# Designing a minibinder for sirohydrochlorin cobaltochelatase

The target was sirohydrochlorin cobaltochelatase from Eubacteriales.

Target sequence: MKEKKAILVVSFGTSYLDTLDKTIGAIERKIAAMYPDYRVYRAFTSQMIVKKLKRTRQIEVDTVKEALNRMAADGIEQVIVQPTHVINGIENDRMMDDLMEQMDAFQKIRVGKPLLNSVDDYKKAIHAVMSEVELQEDEMLVLMGHGTEHHANAAYPTLEYTFHTLGYQQVLVGTVESFPELKNVLAKLKISGKKKVLLMPFMIVAGDHAQNDMAGEEDSWMSELTEEGYEVRAQIRGLGEMEGIQNLFLEHIEEVM

Starting binder: MSRFSIRTSDDPDDPLTIERRDEGGGALIIRYRGIELIIPLSLDPEITYRAARTFYRKVRARR

A model of the two together, with the target as the first chain:
Amino acid sequence: MKEKKAILVVSFGTSYLDTLDKTIGAIERKIAAMYPDYRVYRAFTSQMIVKKLKRTRQIEVDTVKEALNRMAADGIEQVIVQPTHVINGIENDRMMDDLMEQMDAFQKIRVGKPLLNSVDDYKKAIHAVMSEVELQEDEMLVLMGHGTEHHANAAYPTLEYTFHTLGYQQVLVGTVESFPELKNVLAKLKISGKKKVLLMPFMIVAGDHAQNDMAGEEDSWMSELTEEGYEVRAQIRGLGEMEGIQNLFLEHIEEVM
Amino acid sequence: MSRFSIRTSDDPDDPLTIERRDEGGGALIIRYRGIELIIPLSLDPEITYRAARTFYRKVRARR
């Protein structure tokens, strides 16, 4: 029989279509181009986003369970499940729970890692980001991650530590929902003596959080830092747009192939 | 490569095998009755345990 091999790319999702195409879509297209013997399937973990896309755009996107059912119905025998998550957090755990329900449907099931796992993952992700960034002499880079109550949130302090170990002392990392918070970042900015800040998301997709919580007109990191006297600019650009980030996901696929 | 077999029933000819792959931060390769599961070692240990247990039970039930 001809190959019945597939790669299921599992993302949180976004309703911002241009962003979806530039990030999740770009990753999916690169996977399809690199592995022509594999069918590429898409799933979103956010049921809210799946419902929103159907309601507002008439766009159908599978949940993880629906995608696995479709793959089984399509005769797929060997599956690689590759998340586009940043960390081994709640969304990755949910993906694994959904996969567990379908483990007996396939001959081979192989699960790839999120973006940040080993020290090498951190280093490669840092180099990918910094290759896309131009900082001014007196400018600090502030990265805004999502954050989580899950213990995997330790990845964000680790990311900052790794930036600094590699010589990027001008980079600070905070999160929208957890530690480090904006107040922690601000305290470090004050110690730095710098006057300028570049804000960027550390998220695969630059969606609602990047548009509103980071760069919004009020009650945002941008507005709060501006009120504190900093000259602030923002780049609303997801990690998934960056070639080095896309390549790191391909490496994670290759590791389980 | 580390590999060992676990007897999963009273029949010694029905083993589950576990193999560790060290590349890329590590993965577990679990095989039972010709079915294969590969999961990264970076997973939460509780998730890893549940995945392995569920895999065994579901593959066994396919008889």
């Amino acid at each position: 029989m001809k190959e019945k091999k597939a790669i299921l790319v599992v993302s949180f999702g976004t309703s911002y279509l241009d962003t979806l195409d530039k990030t999740i879509g770009a990753i999916e297209r690169k996977i399809a181009a690199m592995y022509p013997d594999y069918r590429v399937y898409r799933a979103f973990t956010s049921q809210m986003i799946v419902k929103k896309l159907k309601r507002t755009r008439q766009i159908e996107v599978d949940t993880v369970k629906e995608a696995l059912n479709r793959m089984a119905a399509d005769g797929i025998e060997q599956v690689i499940v590759q998340p586009t998550h940043v960390i081994n957090g709640i969304e990755n755990d949910r993906m694994m729970d959904d996969l567990m329900e379908q483990m007996d449907a396939f001959q081979k099931i192989r699960v790839g890692k999120p973006l940040l796992n080993s020290v090498d993952d951190y280093k490669k992700a840092i180099h990918a980001v910094m290759s896309e960034v131009e900082l001014q002499e007196d400018e600090m880079l502030v990265l805004m991650g999502h954050g989580t109550e899950h213990h995997a949130n330790a990845a964000y302090p680790t990311l900052e530590y790794t930036f600094h170990t590699l010589g990027y002392q001008q980079v600070l990392v905070g999160t929208v929902e957890s530690f480090p918070e904006l107040k922690n970042v601000l305290a470090k900015l004050k110690i730095s003596g710098k006057k300028k800040v570049l804000l960027m998301p550390f998220m695969i997709v630059a969606g609602d959080h990047a548009q509103n919580d980071m760069a919004g007109e009020e009650d945002s990191w941008m507005s709060e830092l501006t009120e504190e006297g900093y000259e602030v600019r923002a780049q609303i650009r997801g990690l998934g747009e960056m070639e080095g980030i896309q390549n790191l996901f391909l490496e994670h696929i290759e590791e389980v192939m | 490569m580390s590999r060992f077999s676990i007897r999963t029933s009273d029949d010694p000819d029905d083993p589950l095998t576990i193999e560790r792959r060290d590349e890329g931060g590590g993965a577990l390769i679990i095989r039972y009755r010709g079915i294969e599961l590969i999961i990264p070692l970076s997973l939460d240990p509780e998730i890893t345990y549940r995945a392995a247990r569920t895999f065994y039970r579901k593959v066994r039930a396919r008889r």

All structures here were modeled, so every effect on binding is a prediction rather than a measurement.

## The pairing strand and the helix

In round 1, replacing binder isoleucine 35 with phenylalanine raised predicted affinity. This position lay on the binder's third strand, which paired with a target strand. Isoleucine had touched the target's Gln107, while the larger ring also reached Phe106, suggesting useful aromatic packing. Elsewhere, binder Ser42 gained a hydrogen bond to target Asn88 and lost its packing against Asn117. This design became the baseline.

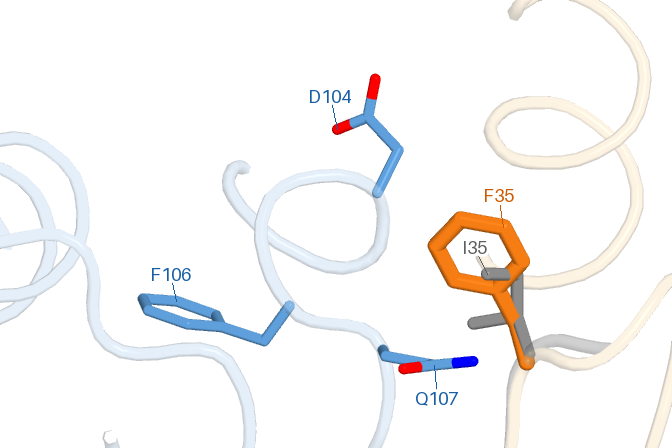
Isoleucine 35 to phenylalanine, with the old side chain gray, the new one orange, and target Asp104, Phe106 and Gln107 blue. Throughout, dashed lines are the polar contacts of just the one model drawn; the description keeps to bonds found in a majority of the models.

Round 2 changed leucine 37 to isoleucine, arginine 50 to leucine and threonine 54 to lysine, and predicted affinity fell sharply. On the strand, Ile37 kept the same target partners, Met103 and Ile109. On the helix, Leu50 lost arginine's salt bridge to target Asp97, while Lys54 exchanged contact with target Met103 for a salt bridge to Glu101. The losses may have outweighed that gain, but no single replacement could be blamed, and none was kept.

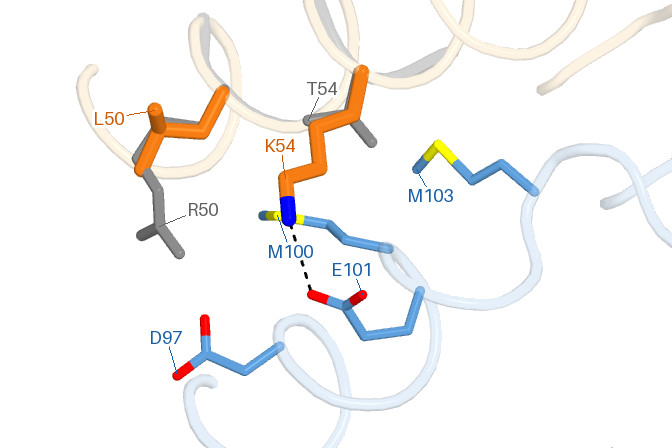
Threonine 54 to lysine and arginine 50 to leucine, with target Asp97, Met100, Glu101 and Met103.

## The second strand and the loops

Round 3, leucine 28 to tyrosine, was superior by the score and joined the baseline. Neither side chain at this second-strand position held a lasting contact with the target, so the contacts did not explain the gain.

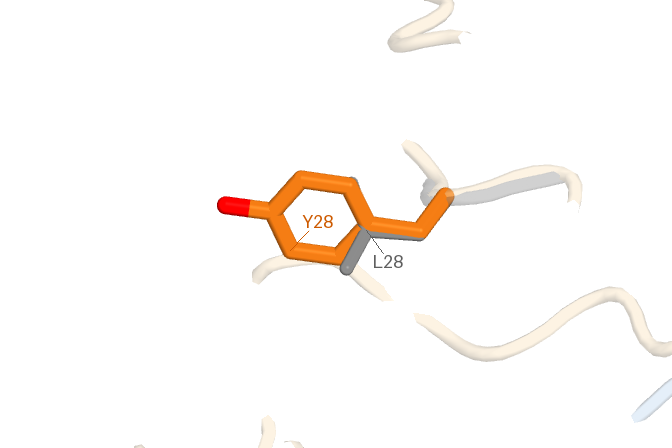
Leucine 28 to tyrosine, with no target residue near enough to draw.

Changing serine 5 to glutamate in round 4 left predicted affinity about level. This loop position engaged no target residue consistently, with or without the negative charge, and serine stayed.

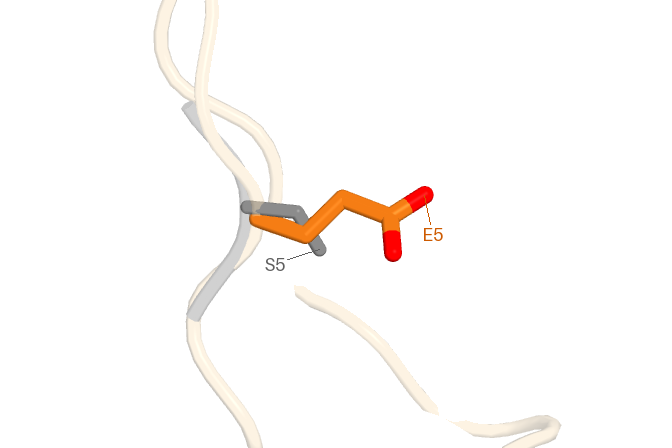
Serine 5 to glutamate, with no target residue within drawing range.

Round 5 changed glycine 24 to asparagine and was roughly equal to the baseline by the score. The loop gave up a backbone hydrogen bond to target Lys113 and rested its new side chain against Glu255, possibly an even trade. The replacement was not adopted in this round.

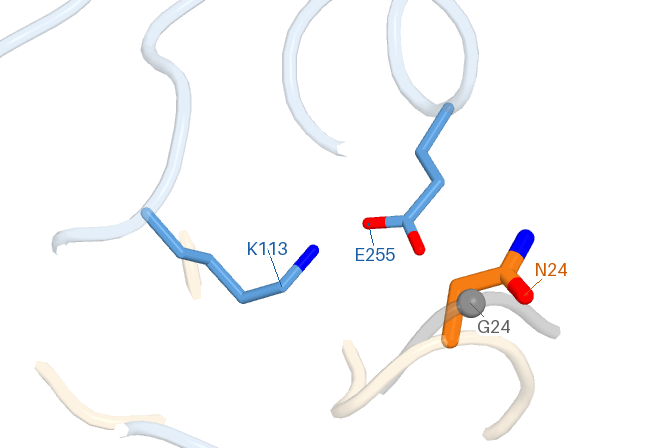
Glycine 24 to asparagine, with target Lys113 and Glu255.

## Around the target's methionines

With alanine 51 to leucine in round 6, predicted affinity decreased greatly. Alanine, on the binder helix, had only grazed the target's Met96, Met100 and Met103, whereas leucine pressed against Met100 and Met103. A backbone hydrogen bond formed between binder Gly34 and target Gln107, and that between binder Gly24 and target Lys113 disappeared. Leucine normally suits methionine neighbors, so the likely problem was room. Alanine was retained.

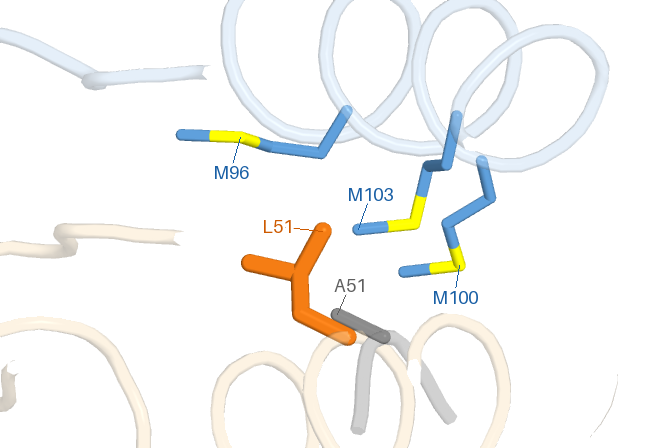
Alanine 51 to leucine, with target Met96, Met100 and Met103.

Round 7, lysine 58 to arginine, made little difference to predicted affinity. Both side chains reached from the helix to target Glu101 and Asp104, and arginine added a hydrogen bond to the former's backbone and a salt bridge to the latter. Competition from water may have offset these polar gains. The baseline kept lysine.

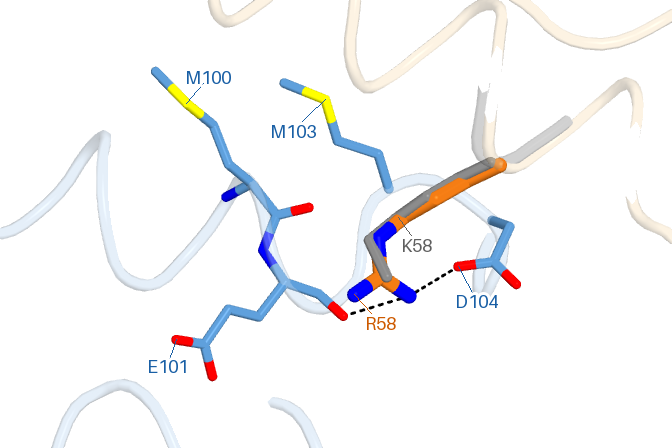
Lysine 58 to arginine, with target Met100, Glu101, Met103 and Asp104.

Round 8 changed alanine 51 to phenylalanine and was far inferior by the score. The ring contacted target Met96, Leu99, Met100 and Met103, and binder Gly34 again bonded to target Gln107. However, binder Asp44 lost its hydrogen bond to target His151, and binder Ile47 left target Met96. The bulk seemed to displace neighboring contacts, and the replacement was dropped.

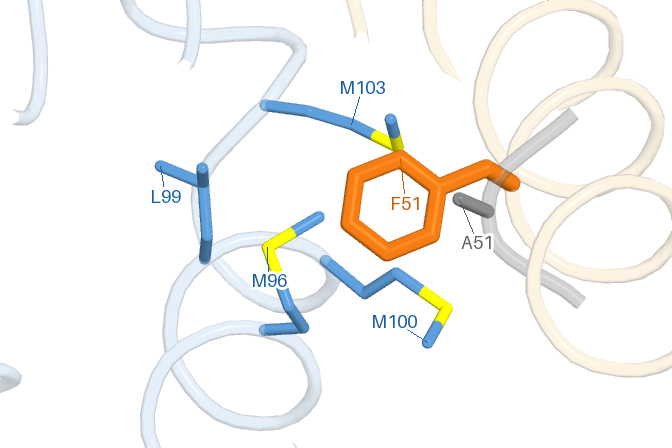
Alanine 51 to phenylalanine, with target Met96, Leu99, Met100 and Met103.

## The strand, its neighboring loop and the helix face

Predicted affinity fell steeply when round 9 changed leucine 37 to proline. Leucine had nestled against target Met103 and Ile109, but the variant could not be placed reliably on the target and was discarded. Proline restricts the backbone and lacks an amide hydrogen, so it plausibly distorted the pairing strand.

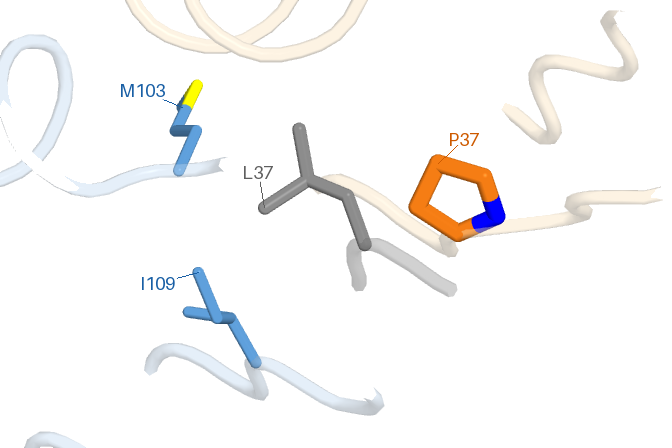
Leucine 37 to proline, laid onto the earlier design's pose, with target Met103 and Ile109.

Round 10 combined phenylalanine 4 to leucine, glycine 24 to asparagine and arginine 57 to glutamate, and predicted affinity increased. Loop position 4 and helix position 57 had no persistent target contact before or after. Asn24 again traded target Lys113 for Glu255, and binder Gly34 gained a backbone hydrogen bond to target Gln107. Since Asn24 alone had been neutral, the gain probably involved the other replacements or the combination, though the contacts left the cause unclear. All three entered the baseline.

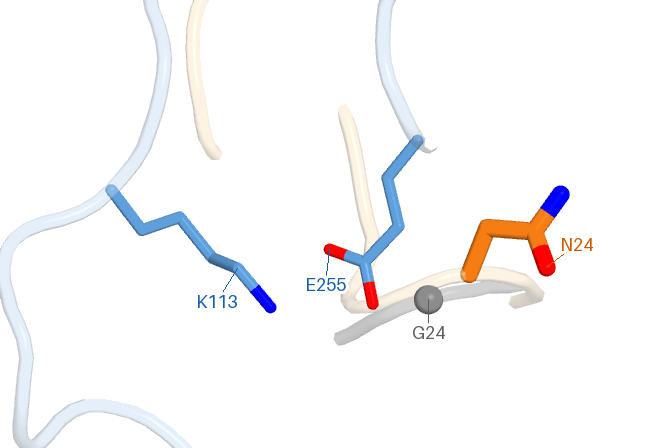
Glycine 24 to asparagine, beside target Lys113 and Glu255.

Isoleucine 38 to leucine, in round 11, left predicted affinity essentially unchanged. The strand preserved its backbone hydrogen bonds to target Ile109 and Val111 and its packing against Arg110, which may explain the tolerance. Leucine also reached target Val256, while binder Arg21 lost its hydrogen bond to the backbone of target Glu255. Isoleucine stayed.

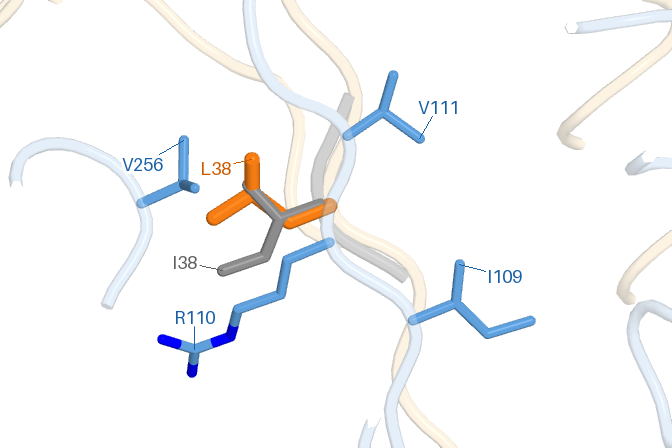
Isoleucine 38 to leucine, with target Ile109, Arg110, Val111 and Val256.

Round 12 changed phenylalanine 55 to glutamate, and predicted affinity decreased sharply. The ring had extended from the helix onto target Met103, whereas the variant had no dependable bound arrangement and was set aside. A charge was probably costly at this hydrophobic site.

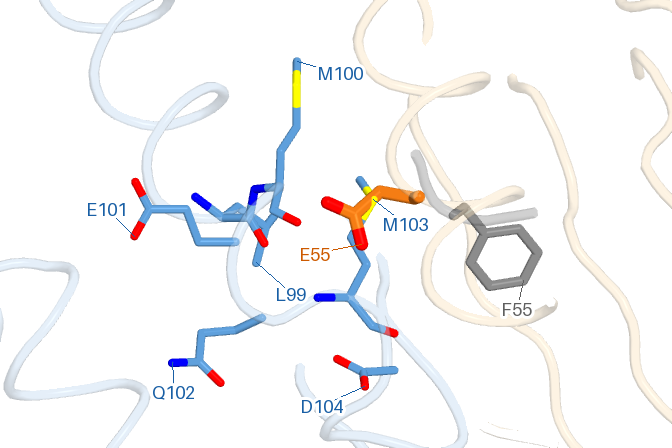
Phenylalanine 55 to glutamate, laid onto the earlier design's pose, with target residues Leu99 through Asp104.

In round 13, asparagine 24 to arginine, glycine 25 to glutamine and alanine 51 to valine were together far inferior by the score. Arg24 still touched target Glu255. Where glycine had only brushed the surface, Gln25 lay against target Lys113 and Glu255 and hydrogen-bonded to Ser118, Asp121 and Glu255. Val51 reached target Met96 and Met103 as well as alanine's partner, Met100. Crowding at position 51 would fit rounds 6 and 8, although valine was not tested alone. Despite the added contacts, nothing was carried forward.

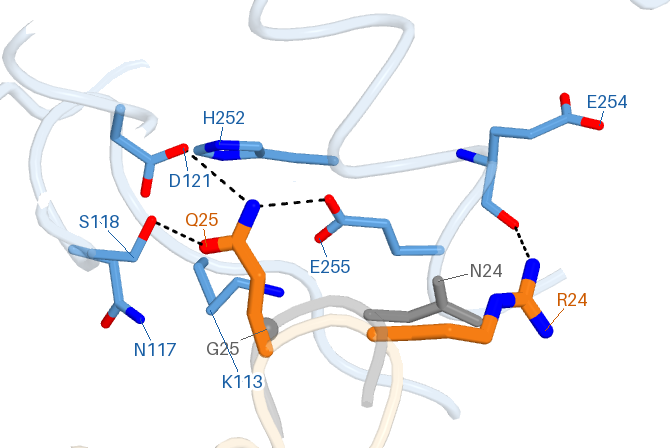
Glycine 25 to glutamine and asparagine 24 to arginine, with target residues including Lys113, Ser118, Asp121 and Glu255.

Round 14 changed asparagine 24 to glycine, phenylalanine 35 to serine and alanine 51 to isoleucine, and predicted affinity fell a long way. Gly24 recovered its bond to target Lys113, Ser35 lost target Phe106 and scarcely reached Gln107, and Ile51 met target Met96, Leu99, Met100 and Met103. Farther along the helix, binder Lys58 shifted from target Glu101 to Met103, and binder Arg62 swapped packing against target Asp104 for a bond to the Phe106 backbone. Lost aromatic packing and a crowded helix were both plausible causes. The baseline stood.

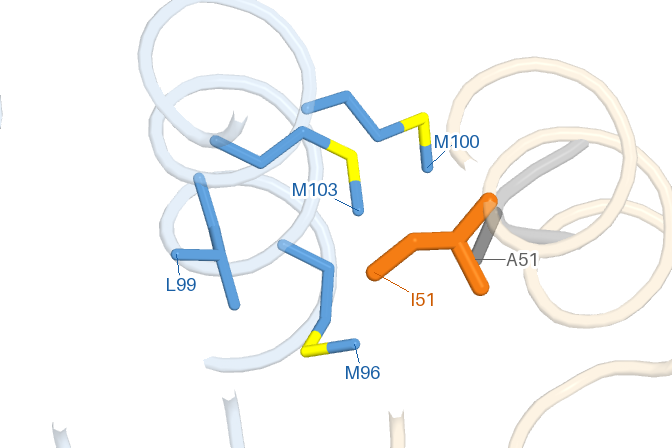
Alanine 51 to isoleucine, with target Met96, Leu99, Met100 and Met103.

Phenylalanine 35 to valine, phenylalanine 55 to serine and lysine 58 to asparagine greatly decreased predicted affinity in round 15. In the baseline, Phe35 had covered target Phe106 and Gln107, Phe55 had met target Met103, and Lys58 had lain along target Glu101 and Asp104. Shrinking them together may have removed too much packing, but the variant gave no trustworthy complex to inspect and was rejected.

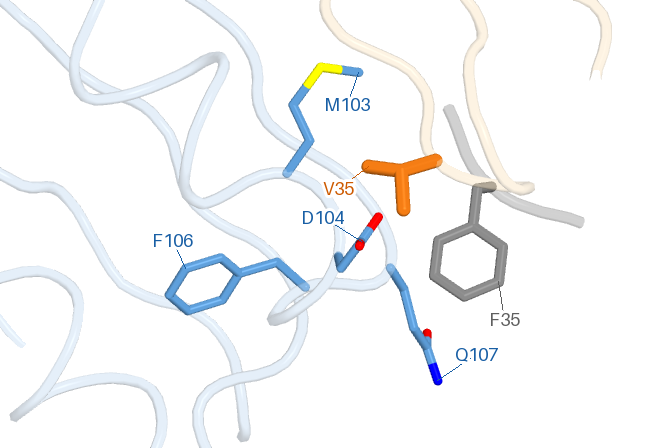
Phenylalanine 35 to valine, with target Met103, Asp104, Phe106 and Gln107.

Round 16, proline 40 to tyrosine, was far inferior by the score and was not kept. Proline, on the pairing strand, had sat against target Val111 and Lys113. Tyrosine retained these, spread onto target Gly112, Pro114 and Asn117, and hydrogen-bonded to Asn88 and Asn92. Yet binder Ile39 lost target Val111 and binder Leu43 lost target Met96, suggesting that the ring disrupted nearby hydrophobic packing.

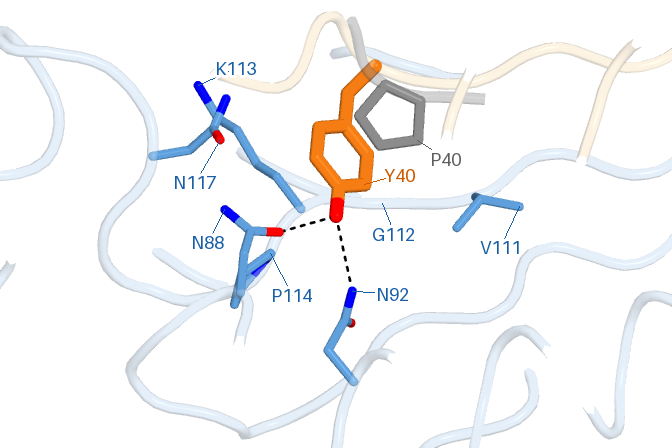
Proline 40 to tyrosine, with target residues including Asn88, Asn92, Val111 and Lys113.

## The whole interface

The best design came from round 10, with predicted affinity far above the start and a confidently modeled interface. It carried Leu4, Asn24, Tyr28, Phe35 and Glu57.

Final binder: MSRLSIRTSDDPDDPLTIERRDENGGAYIIRYRGFELIIPLSLDPEITYRAARTFYEKVRARR

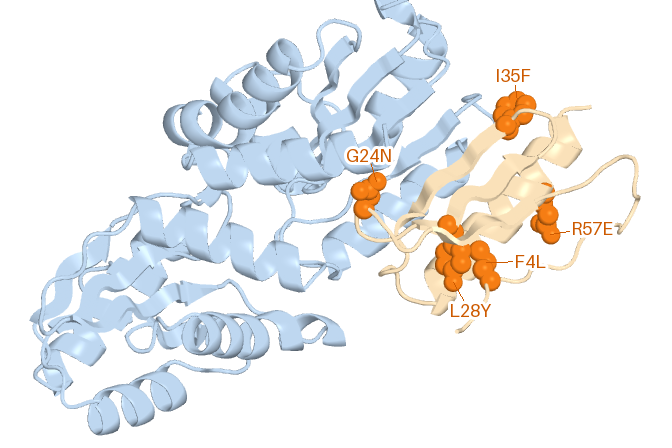
The final complex, with the target pale blue, the binder pale orange and side chains that differ from the start as orange spheres.

The predictions favored an intact binder strand, with Glu36 and Ile38 pairing through their backbones with target Gln107, Ile109 and Val111, and Glu36 forming a salt bridge to target Arg110. Along that strand, they favored an aromatic ring at 35, hydrophobic leucine at 37, isoleucine or leucine at 38, and compact proline at 40.

On the binder helix, they favored hydrophobic cover for the target's methionines, with large Phe55 and small Ala51. Arg50, paired with target Asp97, and Thr54 also appeared worth keeping, though neither was tested alone.

The predictions argued against proline at 37, a negative charge at 55, tyrosine at 40 and extra bulk at 51. Added contacts often brought no predicted benefit, and larger side chains were best avoided where the existing fit seemed to leave little room.